# An Antibody Fv on a Mixed Helical Surface: Side Chains Facing a DUF4160 Domain

The target is a DUF4160 domain-containing protein from Sphingomonas. The surface considered here is chemically mixed. Its helices present acidic Asp64, basic Arg60 and polar Gln68 among the greasy side chains of Phe61, Leu65, Met67, Val69 and Ile71, with Ser38 and Thr3 at the edges. A binder must satisfy charge and polarity without giving up hydrophobic contact. These structures and verdicts on binding were all computed; none was measured at the bench.

Target sequence: MPTVIIIDGIRIEIYTDDHPPPHFHVKAGGMRAKFDISTGELLQGSLDKRSMRKVRQWMRFNGDLLMQVWISSRPR

The binder is an antibody Fv, a VH paired with a VL, whose CDR loops face the target. Residues are numbered sequentially along each chain.

Starting design: VH: DVQLVESGGGLVQPGGSRKLSCSASGFTISKYGMHWVRQAPEKGLEWVAYIWQGGGNKYYADTVKGRFTISRDDPKNTLFLQMTSLRSEDTAMYYCVRQTFYSDGSVSYFWGQGTTLTVSS VL: DIVMTQATSSVPVTPGESVSISCRSSKSLRVNERLNILYWFLQRPGQSPQLLIYRASNRASGVPDRFSGSGSGTAFTLTISRLEAEDVGVYYCMQSLQPPYTFGAGTKLELK

Predicted structure:
């Protein structure tokens, strides 16, 4: 069951038991991207410029939240 | 041994400036986010500021925005809090805090001993 | 800003009893079915704070099992079973859902 966060119509997903490094998925306007939580680097995919700016701005304030969700989403 | 040692406190007049330092040993701060948290005499804890690993993103409590700047010097293993336009309500013990998220899901907050800042005329 | 409320400022206690400390938030701290970004710290007299509970219900390393956390959303409880004299001090809840991060005002446990 992924954790889903919606920001201004942009869908952020963190999947259970996903492979390292810690990352999150973004869906916006039919486009998909994957970002490293720790560095903010785009790992895969692309987004339009507006969505990219929104995601990068949001993650500046929410990196700790994203990491908390990632480490808590590991199966036991 | 992991240590965080704050320094730079003392007595300052209202309107003055002061730079607090936090020296780390036993680990490298470059791998961690770092916080400043303060506690006024006989009062509770107040989060002050946070700086990301690498120093790019900084966040501040509303009570200190525009007056305080958090920074880090990773080669020197030192965290700083530059304070300006100091007020009597800034009087507090200031703690340097390391936050760590481990891959096994556990969390650690490691606190220094604190340094006391007194803002008084 | 998310306001954290600990309605009780002081609780006189006796070793051996069970004690509960409440914390409420002005906004839900729940991120998913199991995840609440709520922390508990203890500050013993003359000492720096130490982490007791992370994400509402998980004990930090080295914390005795007499400490337990519960709750979800906007209401949280720290419970100490079979309280020991060393458990006196001030207990703070903190939210780390979003900046600015905020603490409750604290609940002091002190011996009767």
């Amino acid at each position: 069951m992924p954790t889903v966060i919606i920001i201004d119509g942009i869908r952020i997903e963190i999947y259970t038991d996903d492979h390292p490094p810690p990352h999150f998925h973004v869906k916006a306007g039919g486009m998909r991207a994957k970002f490293d939580i720790s560095t903010g680097e785009l790992l895969q995919g692309s987004l339009d410029k507006r969505s990219m700016r929104k995601v990068r701005q949001w993650m500046r304030f929410n990196g700790d939240l994203l990491m908390q969700v990632w480490i808590s989403s590991r199966p036991r | 041994d992991v240590q965080l040692v704050e320094s730079g406190g003392g007595l300052v007049q209202p309107g003055g400036s002061r730079k607090l330092s936090c020296s780390a040993s036993g680990f490298t701060i470059s791998k961690y986010g770092m916080h400043w948290v303060r506690q006024a005499p006989e009062k509770g804890l107040e989060w002050v500021a946070y700086i990301w690993q690498g120093g790019g993103n900084k966040y501040y409590a509303d009570t200190v925005k525009g007056r305080f700047t958090i920074s880090r010097d990773d080669p020197k293993n030192t965290l700083f809090l530059q304070m300006t336009s100091l007020r009597s309500e800034d009087t507090a013990m200031y703690y340097c805090v390391r936050q760590t998220f481990y891959s096994d899901g556990s969390v650690s907050y490691f606190w220094g001993q604190g340094t006391t800042l007194t803002v008084s005329s | 800003d998310i306001v954290m409320t600990q309605a009780t400022s002081s609780v006189p206690v006796t070793p051996g009893e069970s004690v509960s400390i409440s914390c409420r938030s002005s906004k839900s701290l729940r991120v998913n079915e199991r995840l609440n970004i709520l922390y508990w710290f203890l500050q013993r007299p003359g000492q720096s704070p130490q982490l007791l509970i992370y994400r509402a219900s998980n004990r930090a390393s080295g914390v005795p099992d007499r400490f337990s956390g519960s709750g979800s959303g906007t209401a949280f409880t720290l419970t100490i079973s079979r309280l020991e004299a060393e458990d006196v001090g001030v207990y703070y809840c903190m939210q780390s859902l979003q900046p600015p991060y905020t603490f409750g005002a604290g609940t002091k446990l002190e011996l009767k």

In the starting model, VH Tyr50, VH Gln99 and VL Tyr101 hydrogen-bonded to target Asp64, while VH Phe101 lay against Asp64, Met67, Gln68 and Ile71. Each step below was compared with the running best, the best design found up to that point.

## 1. VH F101E with VL Y101E

Two aromatic residues, one in CDR-H3 and one in CDR-L3, were swapped for glutamate. Due to F101E and Y101E, the modelled interaction was badly undermined, and the start remained the running best. VH Phe101 had covered target Asp64, Met67, Gln68 and Ile71, and VL Tyr101 had hydrogen-bonded to Asp64. The variant could not be placed reliably, so its new contacts cannot be read. A likely reason is that both swaps set negative charge near the negative Asp64.

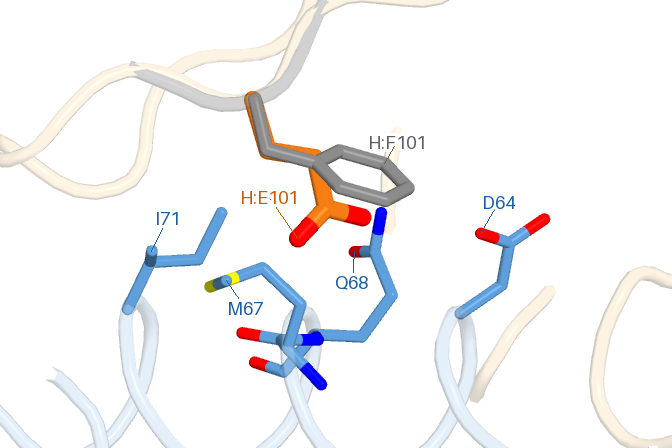
Close-up of VH F101E laid onto the earlier design's pose, with the old side chain in gray, the new one in orange, and target Asp64, Met67, Gln68 and Ile71 in blue. Only one of the repeated predictions is pictured each time, with dashes for its possible hydrogen bonds; the text counts only contacts that most of the models share.

## 2. VH Y59N with VL L35N, L97V and Y101L

This step joined one CDR-H2 swap, Y59N, to three in the VL: L35N in CDR-L1, and L97V and Y101L in CDR-L3. Predicted affinity class for the set: severely compromised, so none was kept. VH Tyr59 had hydrogen-bonded to the backbone of target Arg60 and touched Phe61. VL Leu35 had met Val69, Leu97 had met Leu65, and Tyr101 had hydrogen-bonded to Asp64. No trustworthy placement replaced these contacts. Polar asparagine is probably a poor partner for greasy Val69, but four swaps together cannot be untangled.

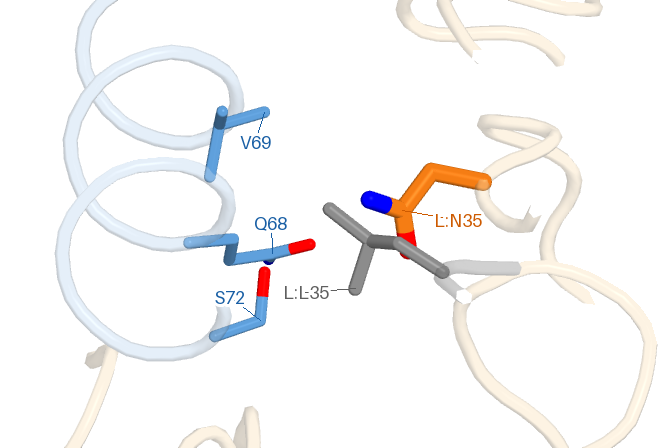
Close-up of VL L35N, with target Gln68, Val69 and Ser72.

## 3. VL R30Q with E33D

Both swaps fell in CDR-L1: R30Q removed a positive charge, while E33D kept a negative one on a shorter side chain. R30Q and E33D on the target: a probable wash, by computation. The running best was left unchanged. Neither Arg30 nor Glu33 had held a lasting contact with the target, and neither Gln30 nor Asp33 made one. That absence probably explains the small effect.

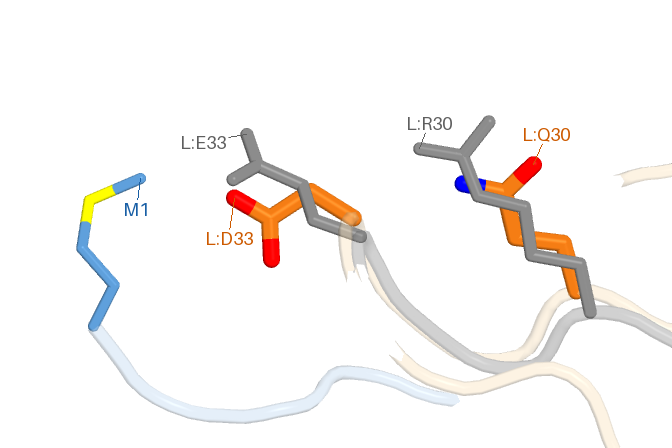
Close-up of VL E33D and R30Q, with target Met1.

## 4. VH W52E with VL E33I, Y39L and P99M

Here W52E in CDR-H2 accompanied E33I and Y39L in CDR-L1 and P99M in CDR-L3. There was reason to expect that the set would make binding much weaker, and it was set aside. VH Trp52 had rested on target Met59, Arg60 and Gly63, and VL Tyr39 had hydrogen-bonded to Gln68. VL Pro99 only grazed Phe61, and Glu33 had no steady contact. The variant's pose was too uncertain to interpret. The loss of Trp52's broad aromatic surface may have contributed, though the step does not isolate it.

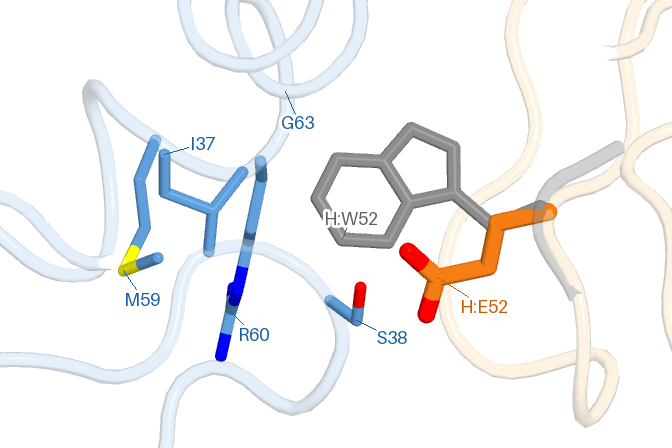
Close-up of VH W52E laid onto the earlier design's pose, with target Ile37, Ser38, Met59, Arg60 and Gly63.

## 5. VH F101Y with VL N36S

F101Y added a hydroxyl to the CDR-H3 ring, and N36S shortened a polar residue in CDR-L1. Due to F101Y and N36S, the predicted interaction was reinforced, and both swaps entered the running best. VH Tyr101 kept Phe101's contacts with target Asp64, Met67, Gln68 and Ile71 and added hydrogen bonds to Asp64 and Gln68. VL residue 36 had no steady contact before or after. Elsewhere, VH Tyr50 lost its packing against Asp64 and VL Arg55 its contact with Ile71. The gain plausibly came from a ring that could now also satisfy polar neighbors.

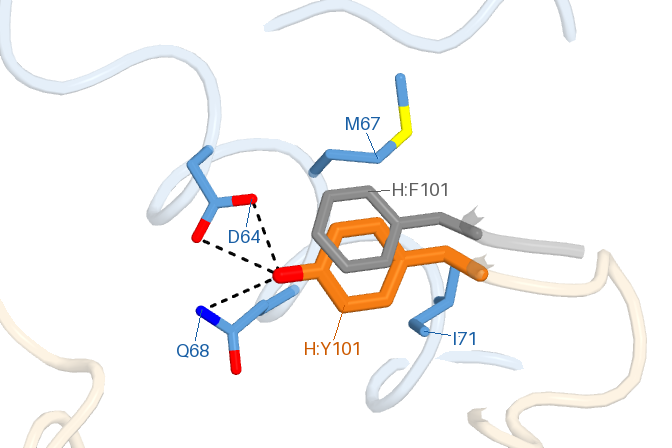
Close-up of VH F101Y, with target Asp64, Met67, Gln68 and Ile71.

## 6. VH S103A with VL Y39G

S103A removed a hydroxyl from CDR-H3, and Y39G stripped a whole side chain from CDR-L1. Computed affinity class for the pair: heavily compromised. The running best stood. VH Ser103 had only brushed target Arg74, and Ala103 lost even that. VL Tyr39's hydrogen bond to Gln68 vanished, as expected when glycine offers no side chain. VL Ser96 also lost a backbone hydrogen bond to Gln68, and VL Tyr101 lost its bond to Asp64, while VH Tyr59 gained one to the backbone of Phe61. The pair leaves the individual effects unresolved.

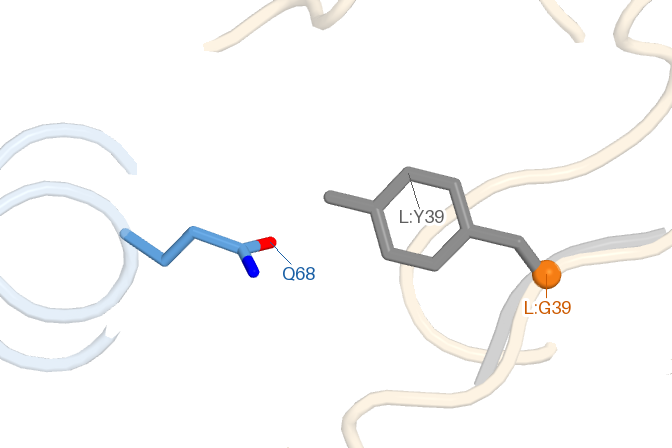
Close-up of VL Y39G, with target Gln68.

## 7. VH Y50Q, N57Q, Y101I and S106L

Four VH swaps came together: Y50Q and N57Q in CDR-H2, and Y101I and S106L in CDR-H3. The quartet on the target: probable impairment, and a large one, so the running best was retained. Tyr50, Asn57 and Ser106 had made only slight contacts, with target Asp64, Arg60 and Ile71 respectively. Tyr101 had done far more, hydrogen-bonding to Asp64 and Gln68 and covering Met67 and Ile71 as well. No dependable new pose emerged. Isoleucine can be greasy, but it cannot form Tyr101's side-chain hydrogen bonds, which may be part of the cost.

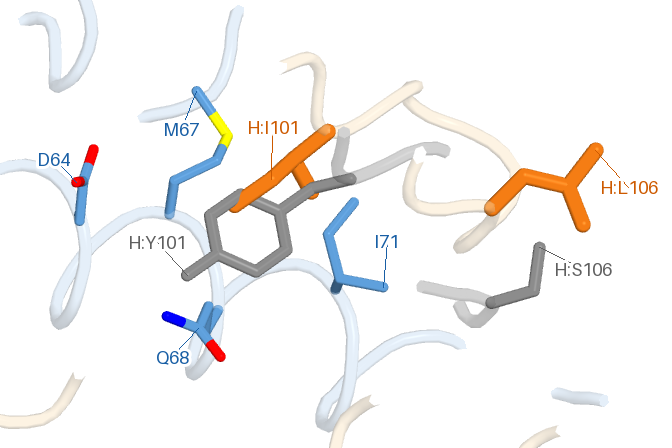
Close-up of VH Y101I and S106L, with target Asp64, Met67, Gln68 and Ile71.

## 8. VH G33M with V107T

G33M gave CDR-H1 a long side chain where it had none, and V107T made a CDR-H3 residue more polar. There was reason to expect that the pair would make binding stronger, and both were carried forward. Gly33 had made no steady contact; Met33 lay against target Asp64. Val107's faint touch on Ile71 disappeared with Thr107, and VL Arg55 lost its contact with Ser72. The added reach of Met33 may have helped, but the paired swaps do not prove it.

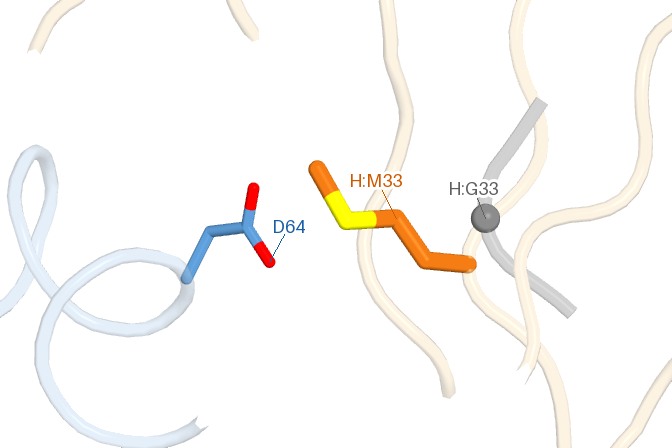
Close-up of VH G33M, with target Asp64.

## 9. VH Y59S with VL Y39L

Y59S replaced a CDR-H2 aromatic with a small polar residue, and Y39L replaced a CDR-L1 aromatic with a greasy one. Due to Y59S and Y39L, the modelled interaction was undermined, and neither was adopted. VH Tyr59 had lain against target Phe61; Ser59 made no steady contact. VL Tyr39 had hydrogen-bonded to Gln68 and packed against it; Leu39 did neither. VL Arg55 regained contact with Ser72. Losing two aromatic contacts probably outweighed that one gain.

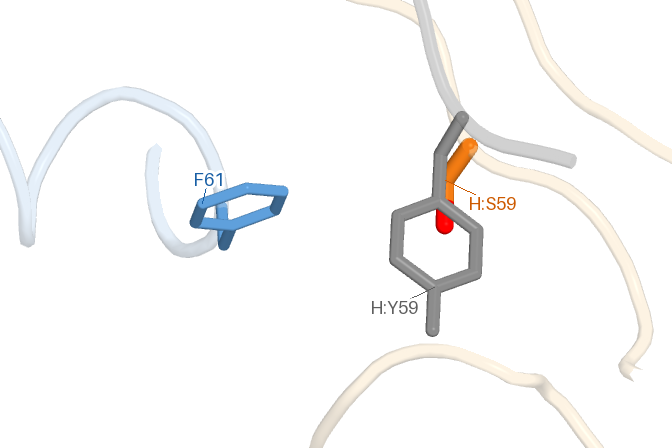
Close-up of VH Y59S, with target Phe61.

## 10. VH G105L with VL N32Y

Both swaps added bulk, G105L in CDR-H3 and N32Y in CDR-L1. Predicted affinity class for the pair: strongly compromised, leaving the running best in place. VH Gly105 had lightly touched target Ile71, while VL Asn32 had hydrogen-bonded to Thr3. The new arrangement could not be resolved with confidence. Extra size at one or both sites may have disturbed the fit, but the contacts do not settle which.

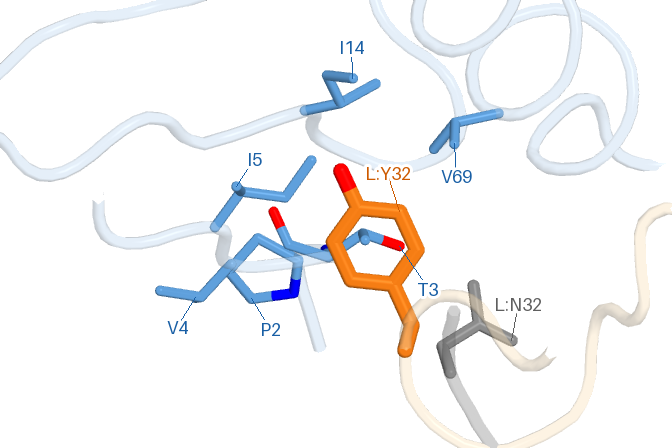
Close-up of VL N32Y laid onto the earlier design's pose, with target Pro2, Thr3, Val4, Ile5, Ile14 and Val69.

## 11. VH Y59H with Y101D

Two VH tyrosines were swapped, Y59H in CDR-H2 and Y101D in CDR-H3. Y59H and Y101D on the target: probable impairment, again large, and the running best was unaltered. His59 still lay against target Phe61. Asp101, however, made no steady contact, where Tyr101 had hydrogen-bonded to Asp64 and covered Met67, Gln68 and Ile71. VH Tyr102 gained contact with Met67. Repulsion between Asp101 and target Asp64 is a plausible cause.

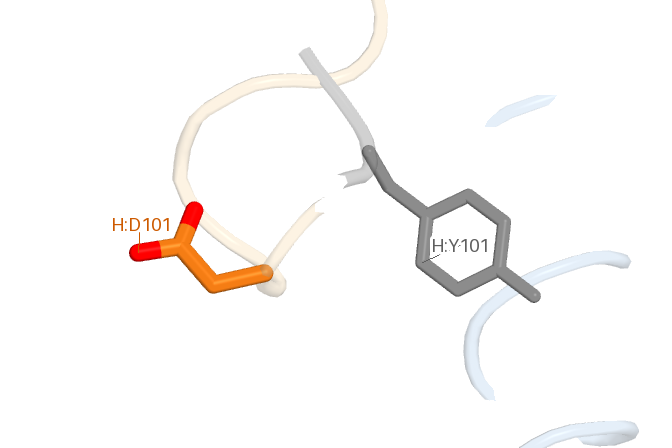
Close-up of VH Y101D, with the old binder laid onto the new pose and no target residue close enough to be drawn.

## 12. VH W52H with VL S96L

W52H reduced a large CDR-H2 aromatic to a smaller, more polar ring, and S96L made a CDR-L3 residue greasy. There was reason to expect that the pair would make binding weaker, so neither was kept. By this point VH Trp52 hydrogen-bonded to the backbone of target Ser38 and covered Gly63 and Asp64; His52 made only a marginal contact with Ser38. VL Ser96 had bonded to Gln68 through both backbone and side chain, and Leu96 kept only the backbone bond. VL Arg55 gained a hydrogen bond to Ser72. The smaller ring's reduced coverage probably mattered.

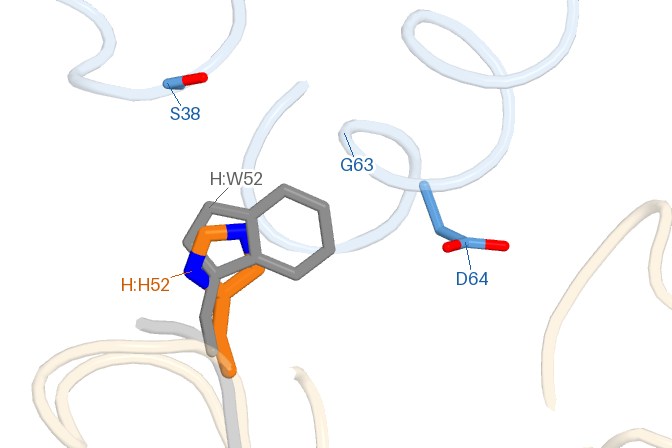
Close-up of VH W52H, with target Ser38, Gly63 and Asp64.

## 13. VH M33A and Q53M with VL S36N and I37L

M33A trimmed CDR-H1, Q53M made CDR-H2 greasier, and S36N and I37L altered CDR-L1. Due to these four swaps, the predicted interaction was essentially undisturbed, and the running best was kept. VH Met33's contact with target Asp64 was lost, while Met53 settled against Ser38. VL Leu37 held Ile37's contacts with Leu65 and Gln68; residue 36 remained without any. VL Val31 gained Leu65, and Arg55 gained packing and a hydrogen bond at Gln68. VL Leu35 lost Ser72, and Ser96 lost both bonds to Gln68. Gains and losses may simply have offset each other.

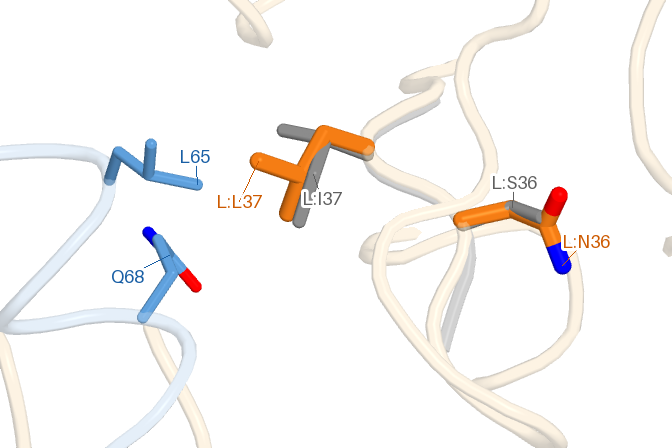
Close-up of VL I37L and S36N, with target Leu65 and Gln68.

## 14. VH N57D, Q99N and G105W with VL L97F

This set combined N57D in CDR-H2, Q99N and G105W in CDR-H3, and L97F in CDR-L3. Computed affinity class for the four: severely compromised, and all were dropped. Yet Asp57 formed a salt bridge with target Arg60, Asn99 kept Gln99's hydrogen bond to Asp64, and Phe97 kept Leu97's contact with Leu65. Trp105 reached Arg74 and Arg76, and VL Tyr101 packed against Asp64. The contacts do not explain the fall.

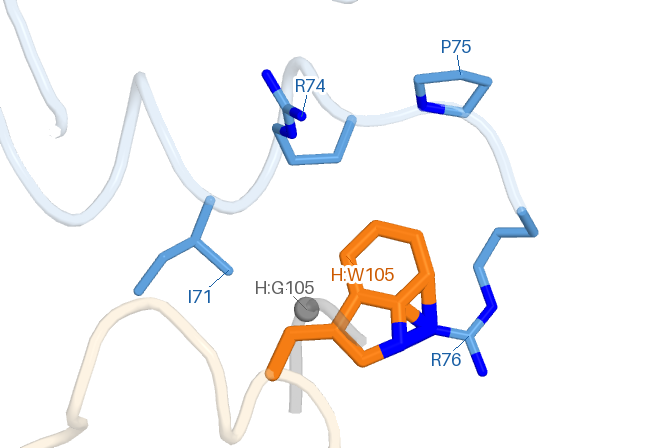
Close-up of VH G105W, with target Ile71, Arg74, Pro75 and Arg76.

## 15. VH Y101F with VL I37L

Y101F took the hydroxyl back off the CDR-H3 ring, while I37L exchanged one greasy CDR-L1 residue for another. The pair on the target: probable impairment, large in size, and the running best held. VH Tyr101 had hydrogen-bonded to target Asp64 while covering Met67, Gln68 and Ile71; VL Ile37 had met Leu65 and Gln68. The new pose was too uncertain to read. Phenylalanine cannot make the tyrosine's hydroxyl hydrogen bond, which may account for some of the loss.

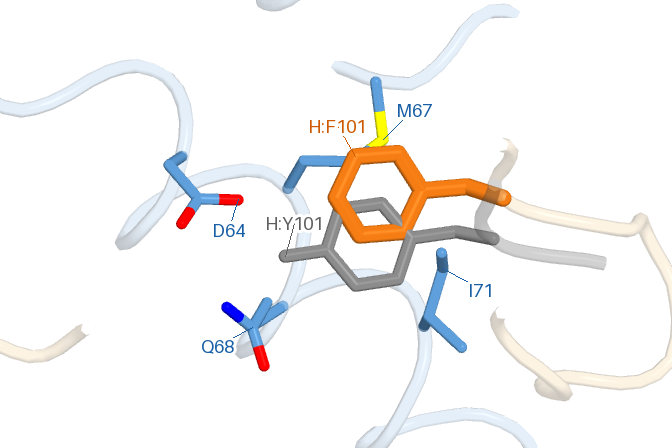
Close-up of VH Y101F, with target Asp64, Met67, Gln68 and Ile71.

## 16. VH S103G with D104A

These neighboring CDR-H3 swaps removed a hydroxyl and a negative charge. There was reason to expect that S103G and D104A would make binding much weaker, and the running best was again retained. Ser103's slight touch on target Arg74 was lost with Gly103. Ala104 still grazed Arg76, as Asp104 had. Such minor contact changes do not account for so large a predicted drop.

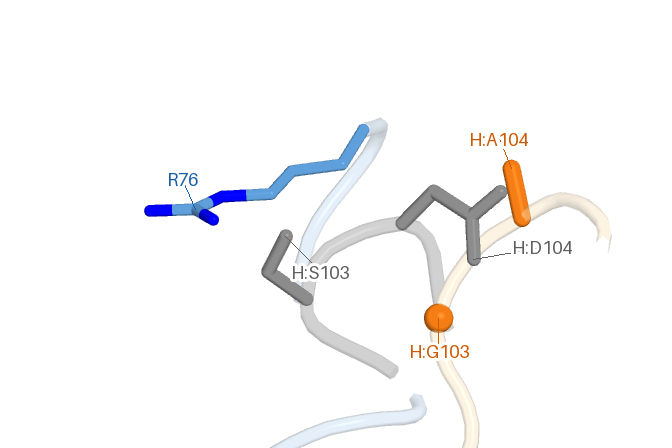
Close-up of VH D104A and S103G, with the old binder laid onto the new pose and target Arg76.

## 17. VH N57S and Y102L with VL I37L and Y39T

N57S shortened a CDR-H2 residue, Y102L replaced an aromatic in CDR-H3, and I37L and Y39T changed CDR-L1. Due to these four swaps, the modelled interaction was reinforced, and all were carried forward. VH Ser57 hydrogen-bonded to the backbone of target Arg60 and packed against it, where Asn57 had made only slight contact. Leu102 touched Ile71 as faintly as Tyr102 had, and VL Leu37 kept Leu65 and Gln68. Thr39 lost Tyr39's contacts with Gln68, and Ser96 lost both its bonds there, but Arg55 gained a hydrogen bond to Gln68 and contact with Ser72. VL Tyr101 gained packing on Asp64, while Leu35 lost Ser72. Ser57's new contacts may have contributed; the credit cannot be divided.

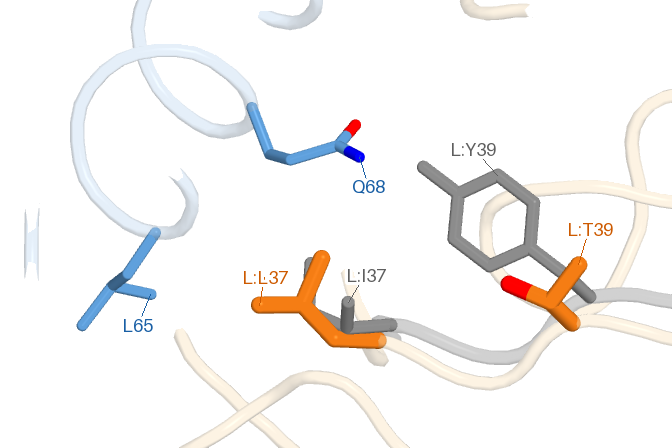
Close-up of VL I37L and Y39T, with target Leu65 and Gln68.

## The final design

The last running best was the overall best, predicted to bind far better than the start. It carries G33M, N57S, F101Y, Y102L and V107T in the VH, and N36S, I37L and Y39T in the VL.

Final design: VH: DVQLVESGGGLVQPGGSRKLSCSASGFTISKYMMHWVRQAPEKGLEWVAYIWQGGGSKYYADTVKGRFTISRDDPKNTLFLQMTSLRSEDTAMYYCVRQTYLSDGSTSYFWGQGTTLTVSS VL: DIVMTQATSSVPVTPGESVSISCRSSKSLRVNERLSLLTWFLQRPGQSPQLLIYRASNRASGVPDRFSGSGSGTAFTLTISRLEAEDVGVYYCMQSLQPPYTFGAGTKLELK

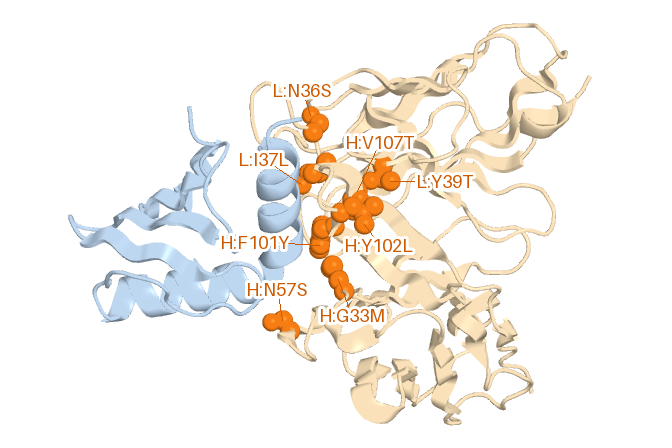
The whole final complex, with the target in pale blue, the binder in pale orange, and side chains that differ from the start as orange spheres.

## What this target wants from a binder

The predictions favor tyrosine at VH 101, at the center of the interface: an aromatic ring for target Met67 and Ile71, with a hydroxyl suited to polar company near Asp64. Sets containing glutamate, aspartate, isoleucine or a return to phenylalanine there all fared much worse. Acidic residues facing Asp64 look especially unwise. VL Tyr101 also serves Asp64, and the sets that replaced it with glutamate or leucine fell badly.

Around that center, the predictions favor keeping VH Trp52 for Ser38, Gly63 and Asp64, and VH Tyr59 for Phe61. No set that replaced either did better, though every one included other swaps. Small, polar serine at VH 57 suits Arg60 in the final model; sets with glutamine or aspartate there failed, even when aspartate formed a salt bridge.

In the VL, residue 37 should be greasy to meet Leu65, and either isoleucine or leucine appears serviceable. Leu35 suits Val69, and Asn32 suits Thr3, but each was tested only in company. Tyr39 seems dispensable: threonine appeared in a winning set, although leucine and glycine appeared in losing ones. The value of VH Met33 is less certain, since a set returning it to alanine came out even.

Finally, caution is favored at VH 103 to 105. Every set that altered these residues was predicted to be much weaker, for reasons the contacts leave unclear. A new contact, even a salt bridge, is therefore no guarantee of a better predicted binder.